Engineer: A single tryptophan, the only one in the target, shares this site with histidines, leucines and a heavily charged helix. The target is dihydroneopterin aldolase from Bradyrhizobium canariense, and the binder is a 63-residue minibinder.

Target sequence: MVCLKPDSSRLVIFVRELDLPAHVGLYDHEHGHTQPLIFDVEVTLNGAGDEGISSTVDYDKIVRIVQDVLAKGHHLLLETIAKRVCAELFEDHRVKQINVRITKPSALKLARSAGIVWSESR

Starting binder: NEERERRNRMKTREFLDVLDYYDMKVGKAWKKGDKKEAEKYIKQFLEVNKAFKEFEAEVAKQQ

This is the structural model for those sequences.
Amino acid sequence: MVCLKPDSSRLVIFVRELDLPAHVGLYDHEHGHTQPLIFDVEVTLNGAGDEGISSTVDYDKIVRIVQDVLAKGHHLLLETIAKRVCAELFEDHRVKQINVRITKPSALKLARSAGIVWSESR
Amino acid sequence: NEERERRNRMKTREFLDVLDYYDMKVGKAWKKGDKKEAEKYIKQFLEVNKAFKEFEAEVAKQQ
């Protein structure tokens, strides 16, 4: 090896279609009841990932963070849920990029679903 | 610069904490059936969220 290269490896850990009950929404009729939210979360780690045990913990960590964010109470907007999830995930200094999709099934009469995608890097 | 990025992360968390506070106030108001109180706190929430988006836009200009 003639020179040292920067570490360009990356690992994407993801959870798809995480279906959780949530207190969410702006409208009067949305308060006091839960409704399902569907999460798709991708987390990109800088450098070589931890081999083996860490990837299982990383999946569990993503799920636990989403659950903890939702458990804080009623959330008026989907985007603040996504940003809070990102803030908690970024506590792991290995995390470089996060993509969060939140889907609210049957949110509209004429659409099968509606939602947001929030992407954040550092 | 790492120090600027750290300050931006701290500020982001501060905005999110304030939004969480108003989320909680709205939930409590609805639980009591106090629609006027809930609408007041929704307005406050939306004003803070607007300020947060403006902050995010300013951070984006630093890139």

How do they fit together?

Analyst: All structures here are predicted, and each outcome is a comparison of computed interfaces, not a measurement. On binder helix 1, R13 forms salt bridges with target E88 and E91, L16 lies against target K83 and R84, and D23 hydrogen bonds to the backbone of target L76. Binder W30 meets target D28 and H31. On helix 2, F45 covers target L76 and L77, while K53 and E56 pair with target E79 and K83.

Engineer: The first round is R13D/W30F/F52Y. How does it do?

Analyst: It scores far below the start. D13 loses both of the arginine's salt bridges and its hydrogen bond to the backbone of target A87. F30 still meets target D28 and H31 but cannot hydrogen bond to the histidine, and Y52 rests on target K83 as before. Putting an acid near two glutamates is a plausible cause, though the swaps aren't separated.

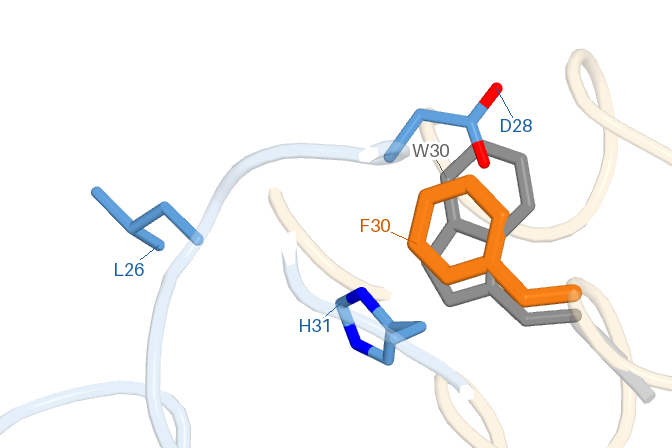
Binder W30F beside target L26, D28 and H31, with the old side chain gray, the new one orange and target residues blue. Dashes in these pictures mark polar contacts in a single prediction; the text goes by what most predictions agree on, which may be fewer bonds.

Engineer: What about L16E/L19S/D23Q?

Analyst: Computed binding goes down sharply. E16 only grazes target R84, where leucine lay against both K83 and R84, and S19 loses a faint touch on target T80. Q23 keeps the backbone hydrogen bond to target L76. Salt bridges to target E91 and R84 also disappear, so the damage seems to spread along helix 1.

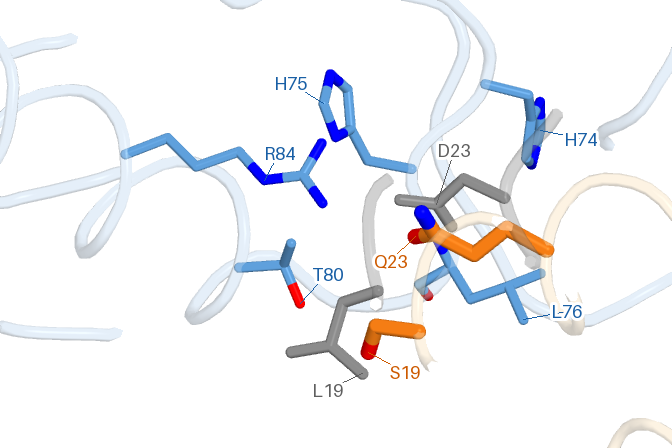
Binder D23Q and L19S with target H74, H75, L76, T80 and R84.

Engineer: And L16M/K35R/F45V?

Analyst: That ranks far worse. M16 retains the leucine's partners and adds target T80, while position 35 has no stable contact either way. V45 still reaches target L76 and L77, but a smaller side chain probably buries them less well. Binder R13 also loses its bridge to target E91. The start remains the parent sequence.

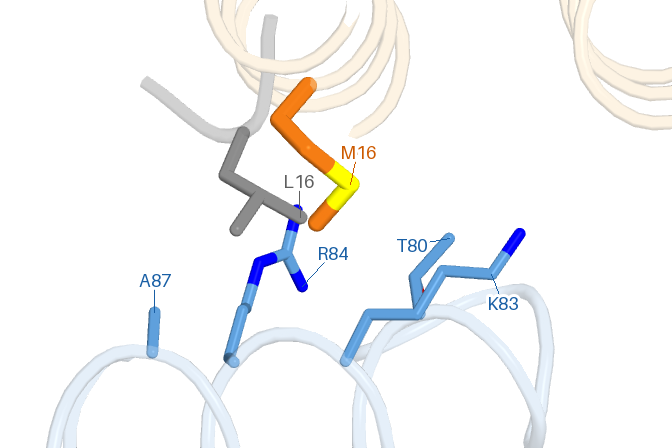
Binder L16M with target T80, K83, R84 and A87.

Engineer: What does R9H do alone?

Analyst: It scores above the parent sequence and is carried forward. R9, early in helix 1, has no settled partner, whereas H9 sits against target A87 and hydrogen bonds to E91. The compact ring seems to fit this spot well enough to outweigh lost contacts with target R84 and H74.

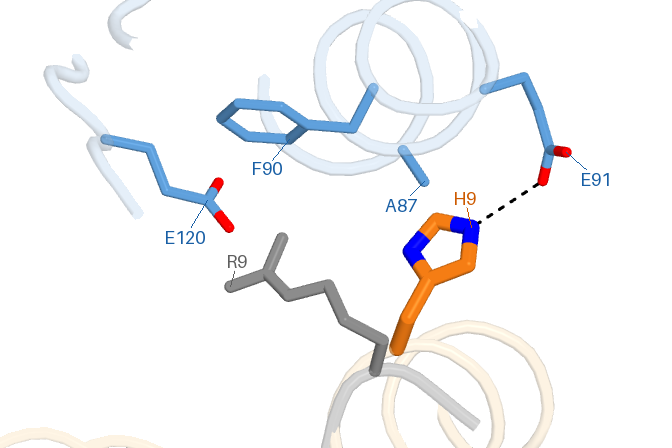
Binder R9H with target A87, F90, E91 and E120.

Engineer: How does L16E fare by itself?

Analyst: It ranks far worse. Leucine leans on target K83 and R84, but glutamate holds neither, and binder H9 loses its contacts too. An acid might look suited to two basic residues, yet this position probably uses the hydrocarbon stems of their side chains, which favor a nonpolar neighbor.

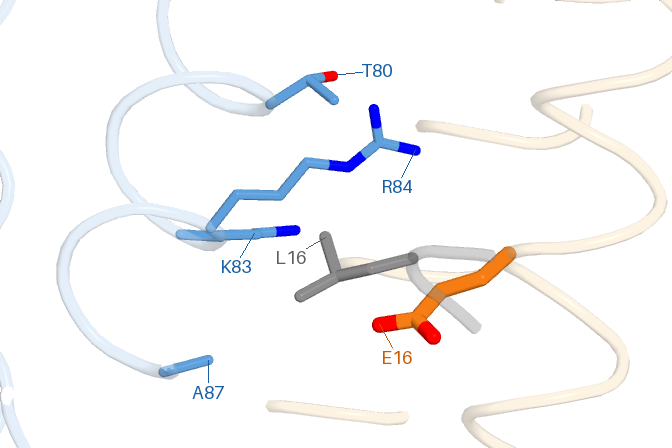
Binder L16E with target T80, K83, R84 and A87.

Engineer: What happens with D23L?

Analyst: Computed binding goes down steeply. D23 nestles against target H75 and L76 and hydrogen bonds to the L76 backbone. With leucine, the binder has no reliable predicted placement. The two side chains are similar in size, so I infer that the aspartate's polar, charged end is what matters.

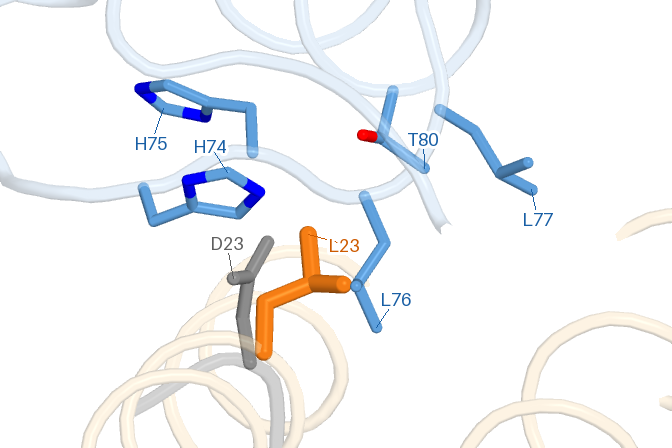
Binder D23L overlaid on the earlier design's pose, with target H74, H75, L76, L77 and T80.

Engineer: Where does L16Y/D17L/V26L land?

Analyst: Far below the parent sequence. There, L16 lies on target K83 and R84, D17 pairs with R84, and V26 touches target L76. The variant's position is too uncertain to read new contacts from. Removing a charge while enlarging two interface side chains may spoil the fit, but no single swap can be blamed.

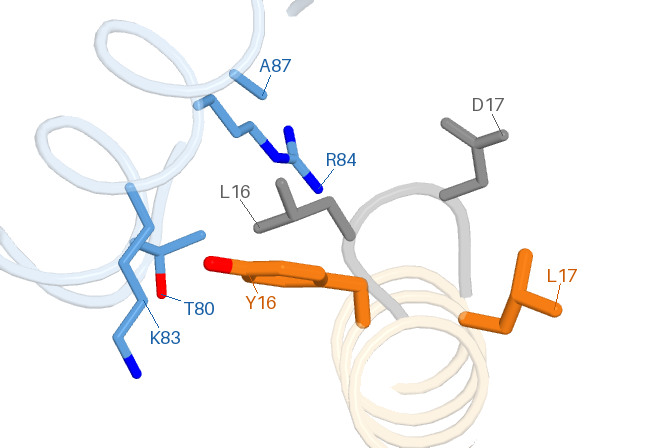
Binder L16Y and D17L with target T80, K83, R84 and A87.

Engineer: Next is D23S/F45L/N49S.

Analyst: It ranks far worse. The original residues supply the hydrogen bond to the target L76 backbone, the aromatic cover over target L76 and L77, and a hydrogen bond to target E79. All the replacements are smaller and may fall short of those partners, though the prediction offers no dependable arrangement to check.

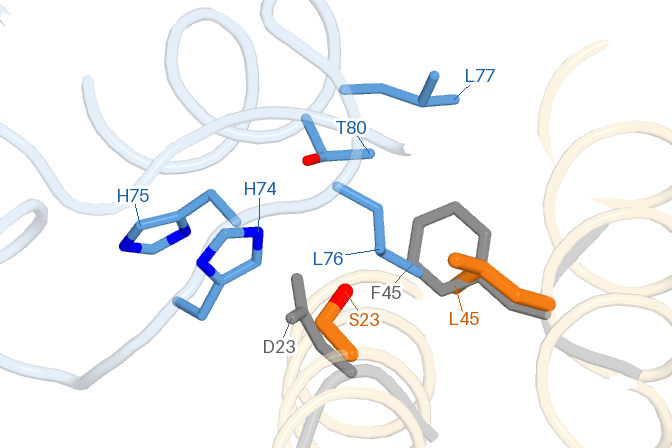
Binder D23S and F45L overlaid on the earlier design's pose, with target H74, H75, L76, L77 and T80.

Engineer: And F52L?

Analyst: It scores about level and isn't kept. F52 on helix 2 rests against target K83, while leucine only brushes it. That suggests the ring's extra contact contributes little.

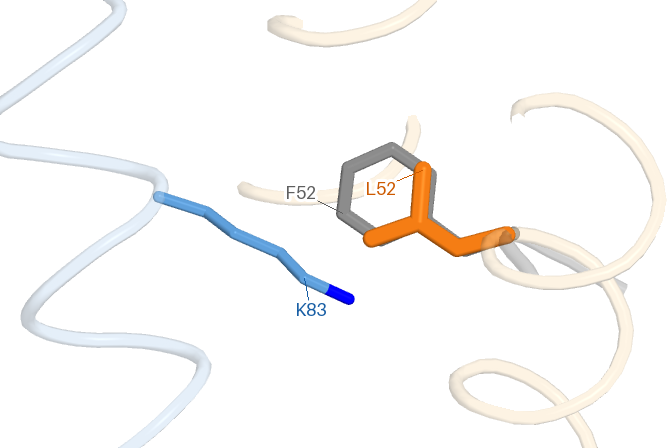
Binder F52L with target K83.

Engineer: What comes of M24K/E56R?

Analyst: Computed binding goes up, and both swaps join the parent sequence. Position 56 trades a salt bridge with target K83 for one with E120, staying against the target's tryptophan, W118. Position 24 has no lasting contact before or after. Elsewhere, binder W30 gains a hydrogen bond to the target L26 backbone, and D17 loses its bridge to target R84. The new salt bridge is a tempting explanation, but either swap could be responsible.

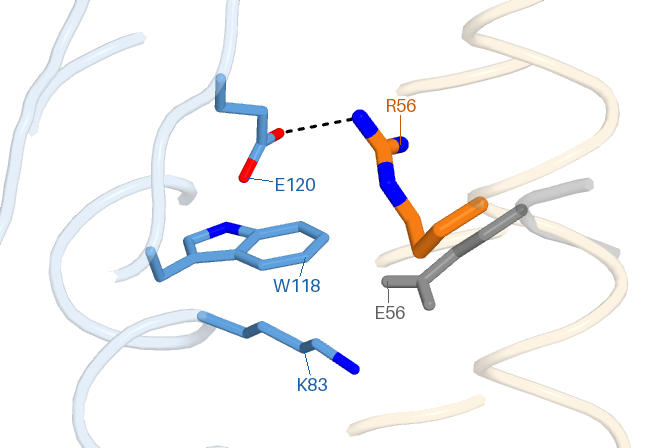
Binder E56R with target K83, W118 and E120.

Engineer: How about H9R/N49D/R56E?

Analyst: It ranks worse. R9 gives up the histidine's hold on target A87 and E91 and sits near the positive target R122. D49 replaces a hydrogen bond to target E79 with a negative charge beside it, while E56 returns to target K83. The like-charge pairings are reasonable suspects, although neither is isolated here.

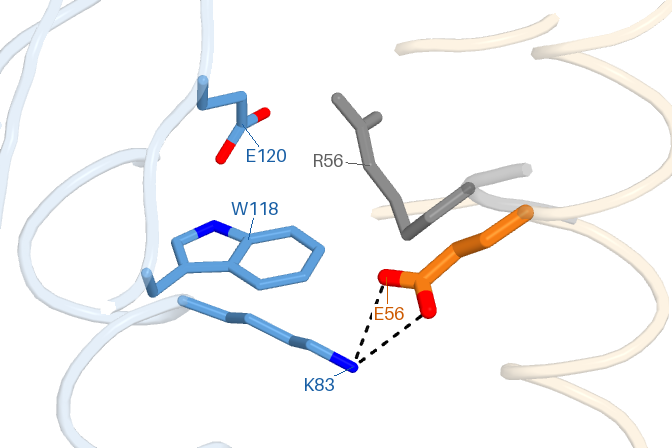
Binder R56E with target K83, W118 and E120.

Engineer: What is the result for E5R/L19F/K53R?

Analyst: It scores below the parent sequence. Binder E5 touches target R122, and R5 doesn't, perhaps through repulsion. R53 preserves the salt bridge to target E79. F19 goes from leucine's slight touch on target T80 to fuller contact with T80 and K83, but binder R13 lets go of target A87 and L16 of target R84. Added bulk in one place may cost contacts nearby.

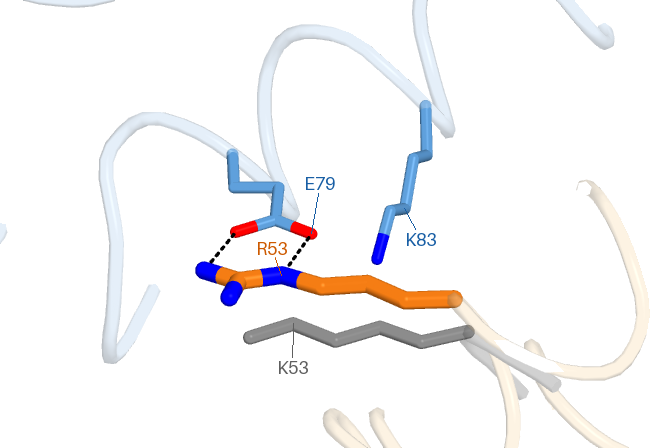
Binder K53R with target E79 and K83.

Engineer: And R13K/N49V?

Analyst: Computed binding goes down. K13 keeps the bridge to target E91 but loses E88 and A87. V49 exchanges the hydrogen bond to target E79 for a glancing contact with L77. Arginine's broad tip can serve several partners at once, so charge alone may not replace it, though the loss at 49 could matter too.

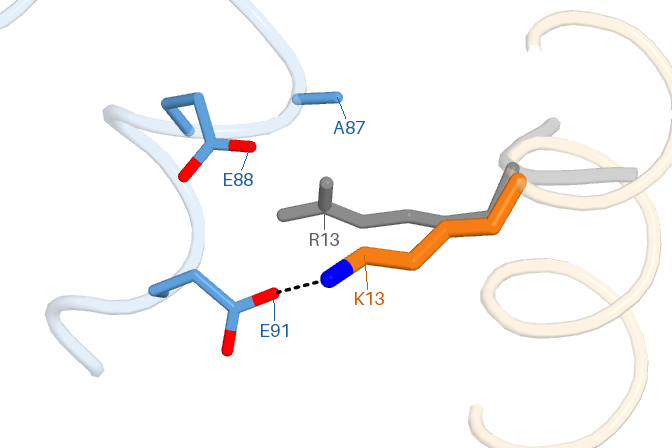
Binder R13K with target A87, E88 and E91.

Engineer: How does H9Q/D23V/W30V compare?

Analyst: It ranks far worse, and no trustworthy complex emerges. In the parent sequence, H9 bonds to target E91, D23 to the target L76 backbone, and W30 spans target L26, Y27, D28 and H31. Valine offers neither the aspartate's hydrogen bonding nor the tryptophan's wide face, so several anchors probably weaken together.

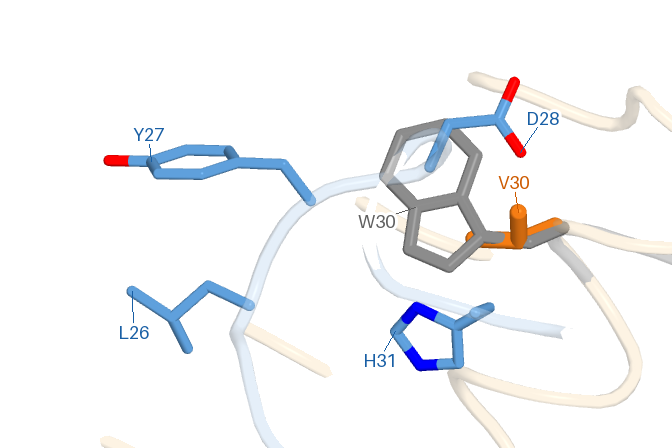
Binder W30V overlaid on the earlier design's pose, with target L26, Y27, D28 and H31.

Engineer: What about F45Y/F52M?

Analyst: It scores far below the parent sequence. Y45 stays on target L76 and L77 and adds a hydrogen bond to T80, while M52 stays on target K83. These contacts don't explain the drop. Since position 52 tolerates leucine, I suspect the cost of burying a hydroxyl at 45, but that is unproven.

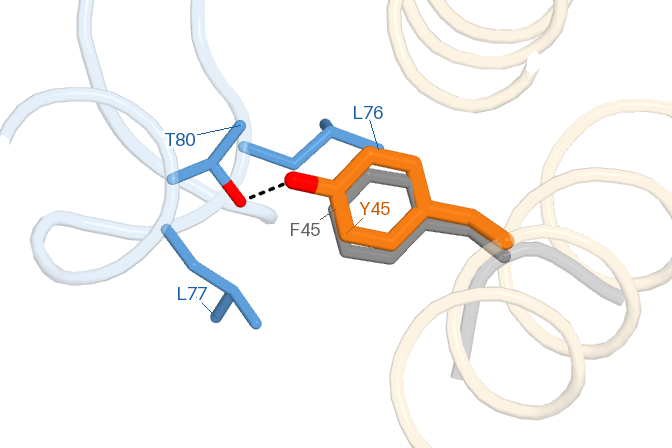
Binder F45Y with target L76, L77 and T80.

Engineer: Next is W30R/N49Y/K53R.

Analyst: Computed binding goes down a long way, and the binder can't be placed with confidence. The swaps remove the ring lying on target Y27, D28 and H31 and alter both binder residues that hold target E79. A flexible, charged arginine may be a poor substitute for that ring, and tyrosine may crowd position 49.

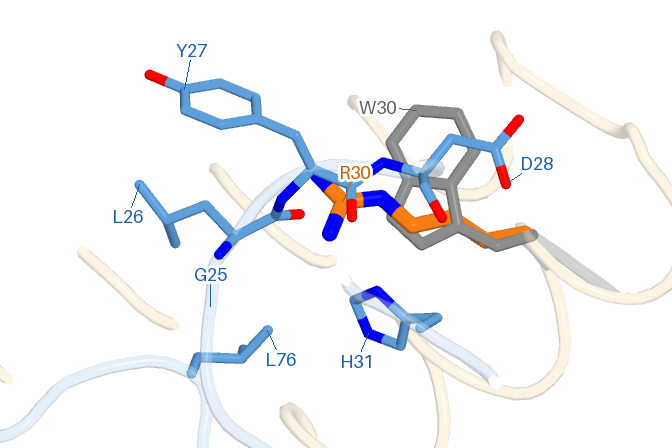
Binder W30R overlaid on the earlier design's pose, with target G25, L26, Y27, D28, H31 and L76.

Engineer: Where does D23N/N49K come out?

Analyst: It ranks far worse. The old residues hydrogen bond to the target L76 backbone and to target E79, while the new ones have no credible modelled position. Asparagine keeps the aspartate's shape without its charge, hinting that charge matters at 23, but K49 may share the blame.

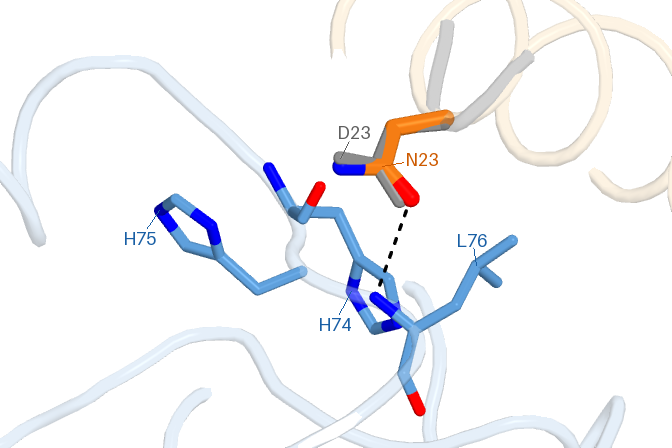
Binder D23N with target H74, H75 and L76.

Engineer: And G27M/Q44K/R56E?

Analyst: It scores above the parent sequence and is kept. G27 on helix 1 scarcely reaches target H31, whereas M27 lies against H31 and H74. Position 44 has no stable partner either way, and E56 leaves target E120 for K83 while staying on W118. Binder D17 regains target R84, and W30 adds packing against target L26 and H74 while losing its hydrogen bond to the L26 backbone. Methionine plausibly fills a gap by the histidines, though no round tests it alone.

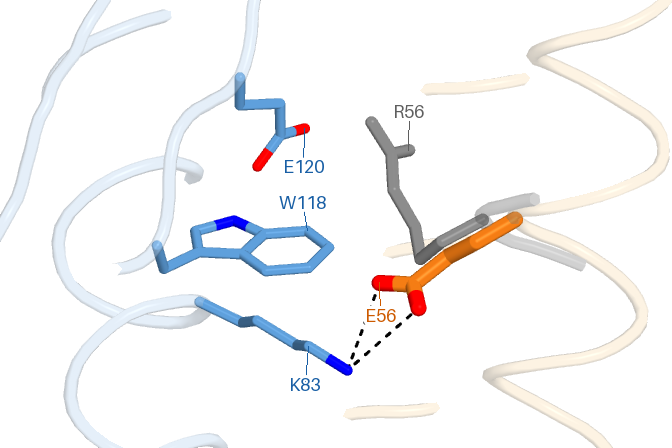
Binder R56E beside target K83, W118 and E120.

Engineer: Which design is best overall?

Analyst: That one. It carries R9H/M24K/G27M/Q44K, with position 56 back at its original glutamate. It ranks far better than the start, and its interface is predicted with confidence.

Final binder: NEERERRNHMKTREFLDVLDYYDKKVMKAWKKGDKKEAEKYIKKFLEVNKAFKEFEAEVAKQQ

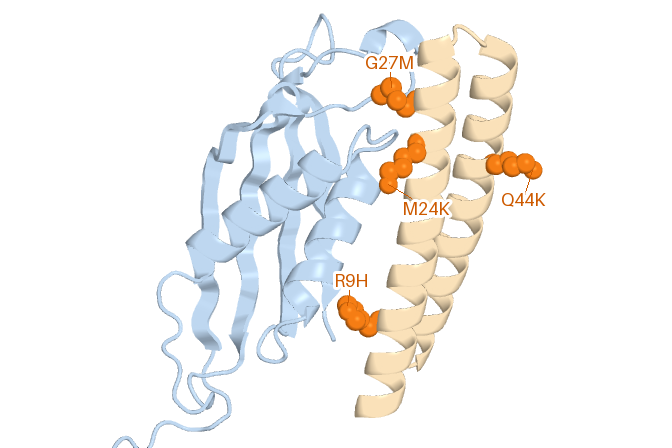
The whole final complex, with the target pale blue, the binder pale orange and side chains that differ from the start as orange spheres.

Engineer: So what does this target want from a binder?

Analyst: On helix 1, the predictions favor histidine at 9 and arginine at 13 facing target A87, E88 and E91, leucine at 16 against target K83 and R84, and aspartate at 23 for the target L76 backbone. Single swaps support the choices at 9, 16 and 23. Combined swaps point, less firmly, to that arginine, to methionine at 27 and tryptophan at 30 around target H31 and H74, and to phenylalanine at 45 over target L76 and L77.

Around that core, the best design pairs D17 with target R84, and N49 and K53 with target E79. Binder position 52 tolerates leucine, and 56 finds a salt bridge with either charge. The predictions disfavor an acid at 16, any tested replacement of D23, and combinations that remove the rings at 30 or 45 or put like charges beside target E79 or R122.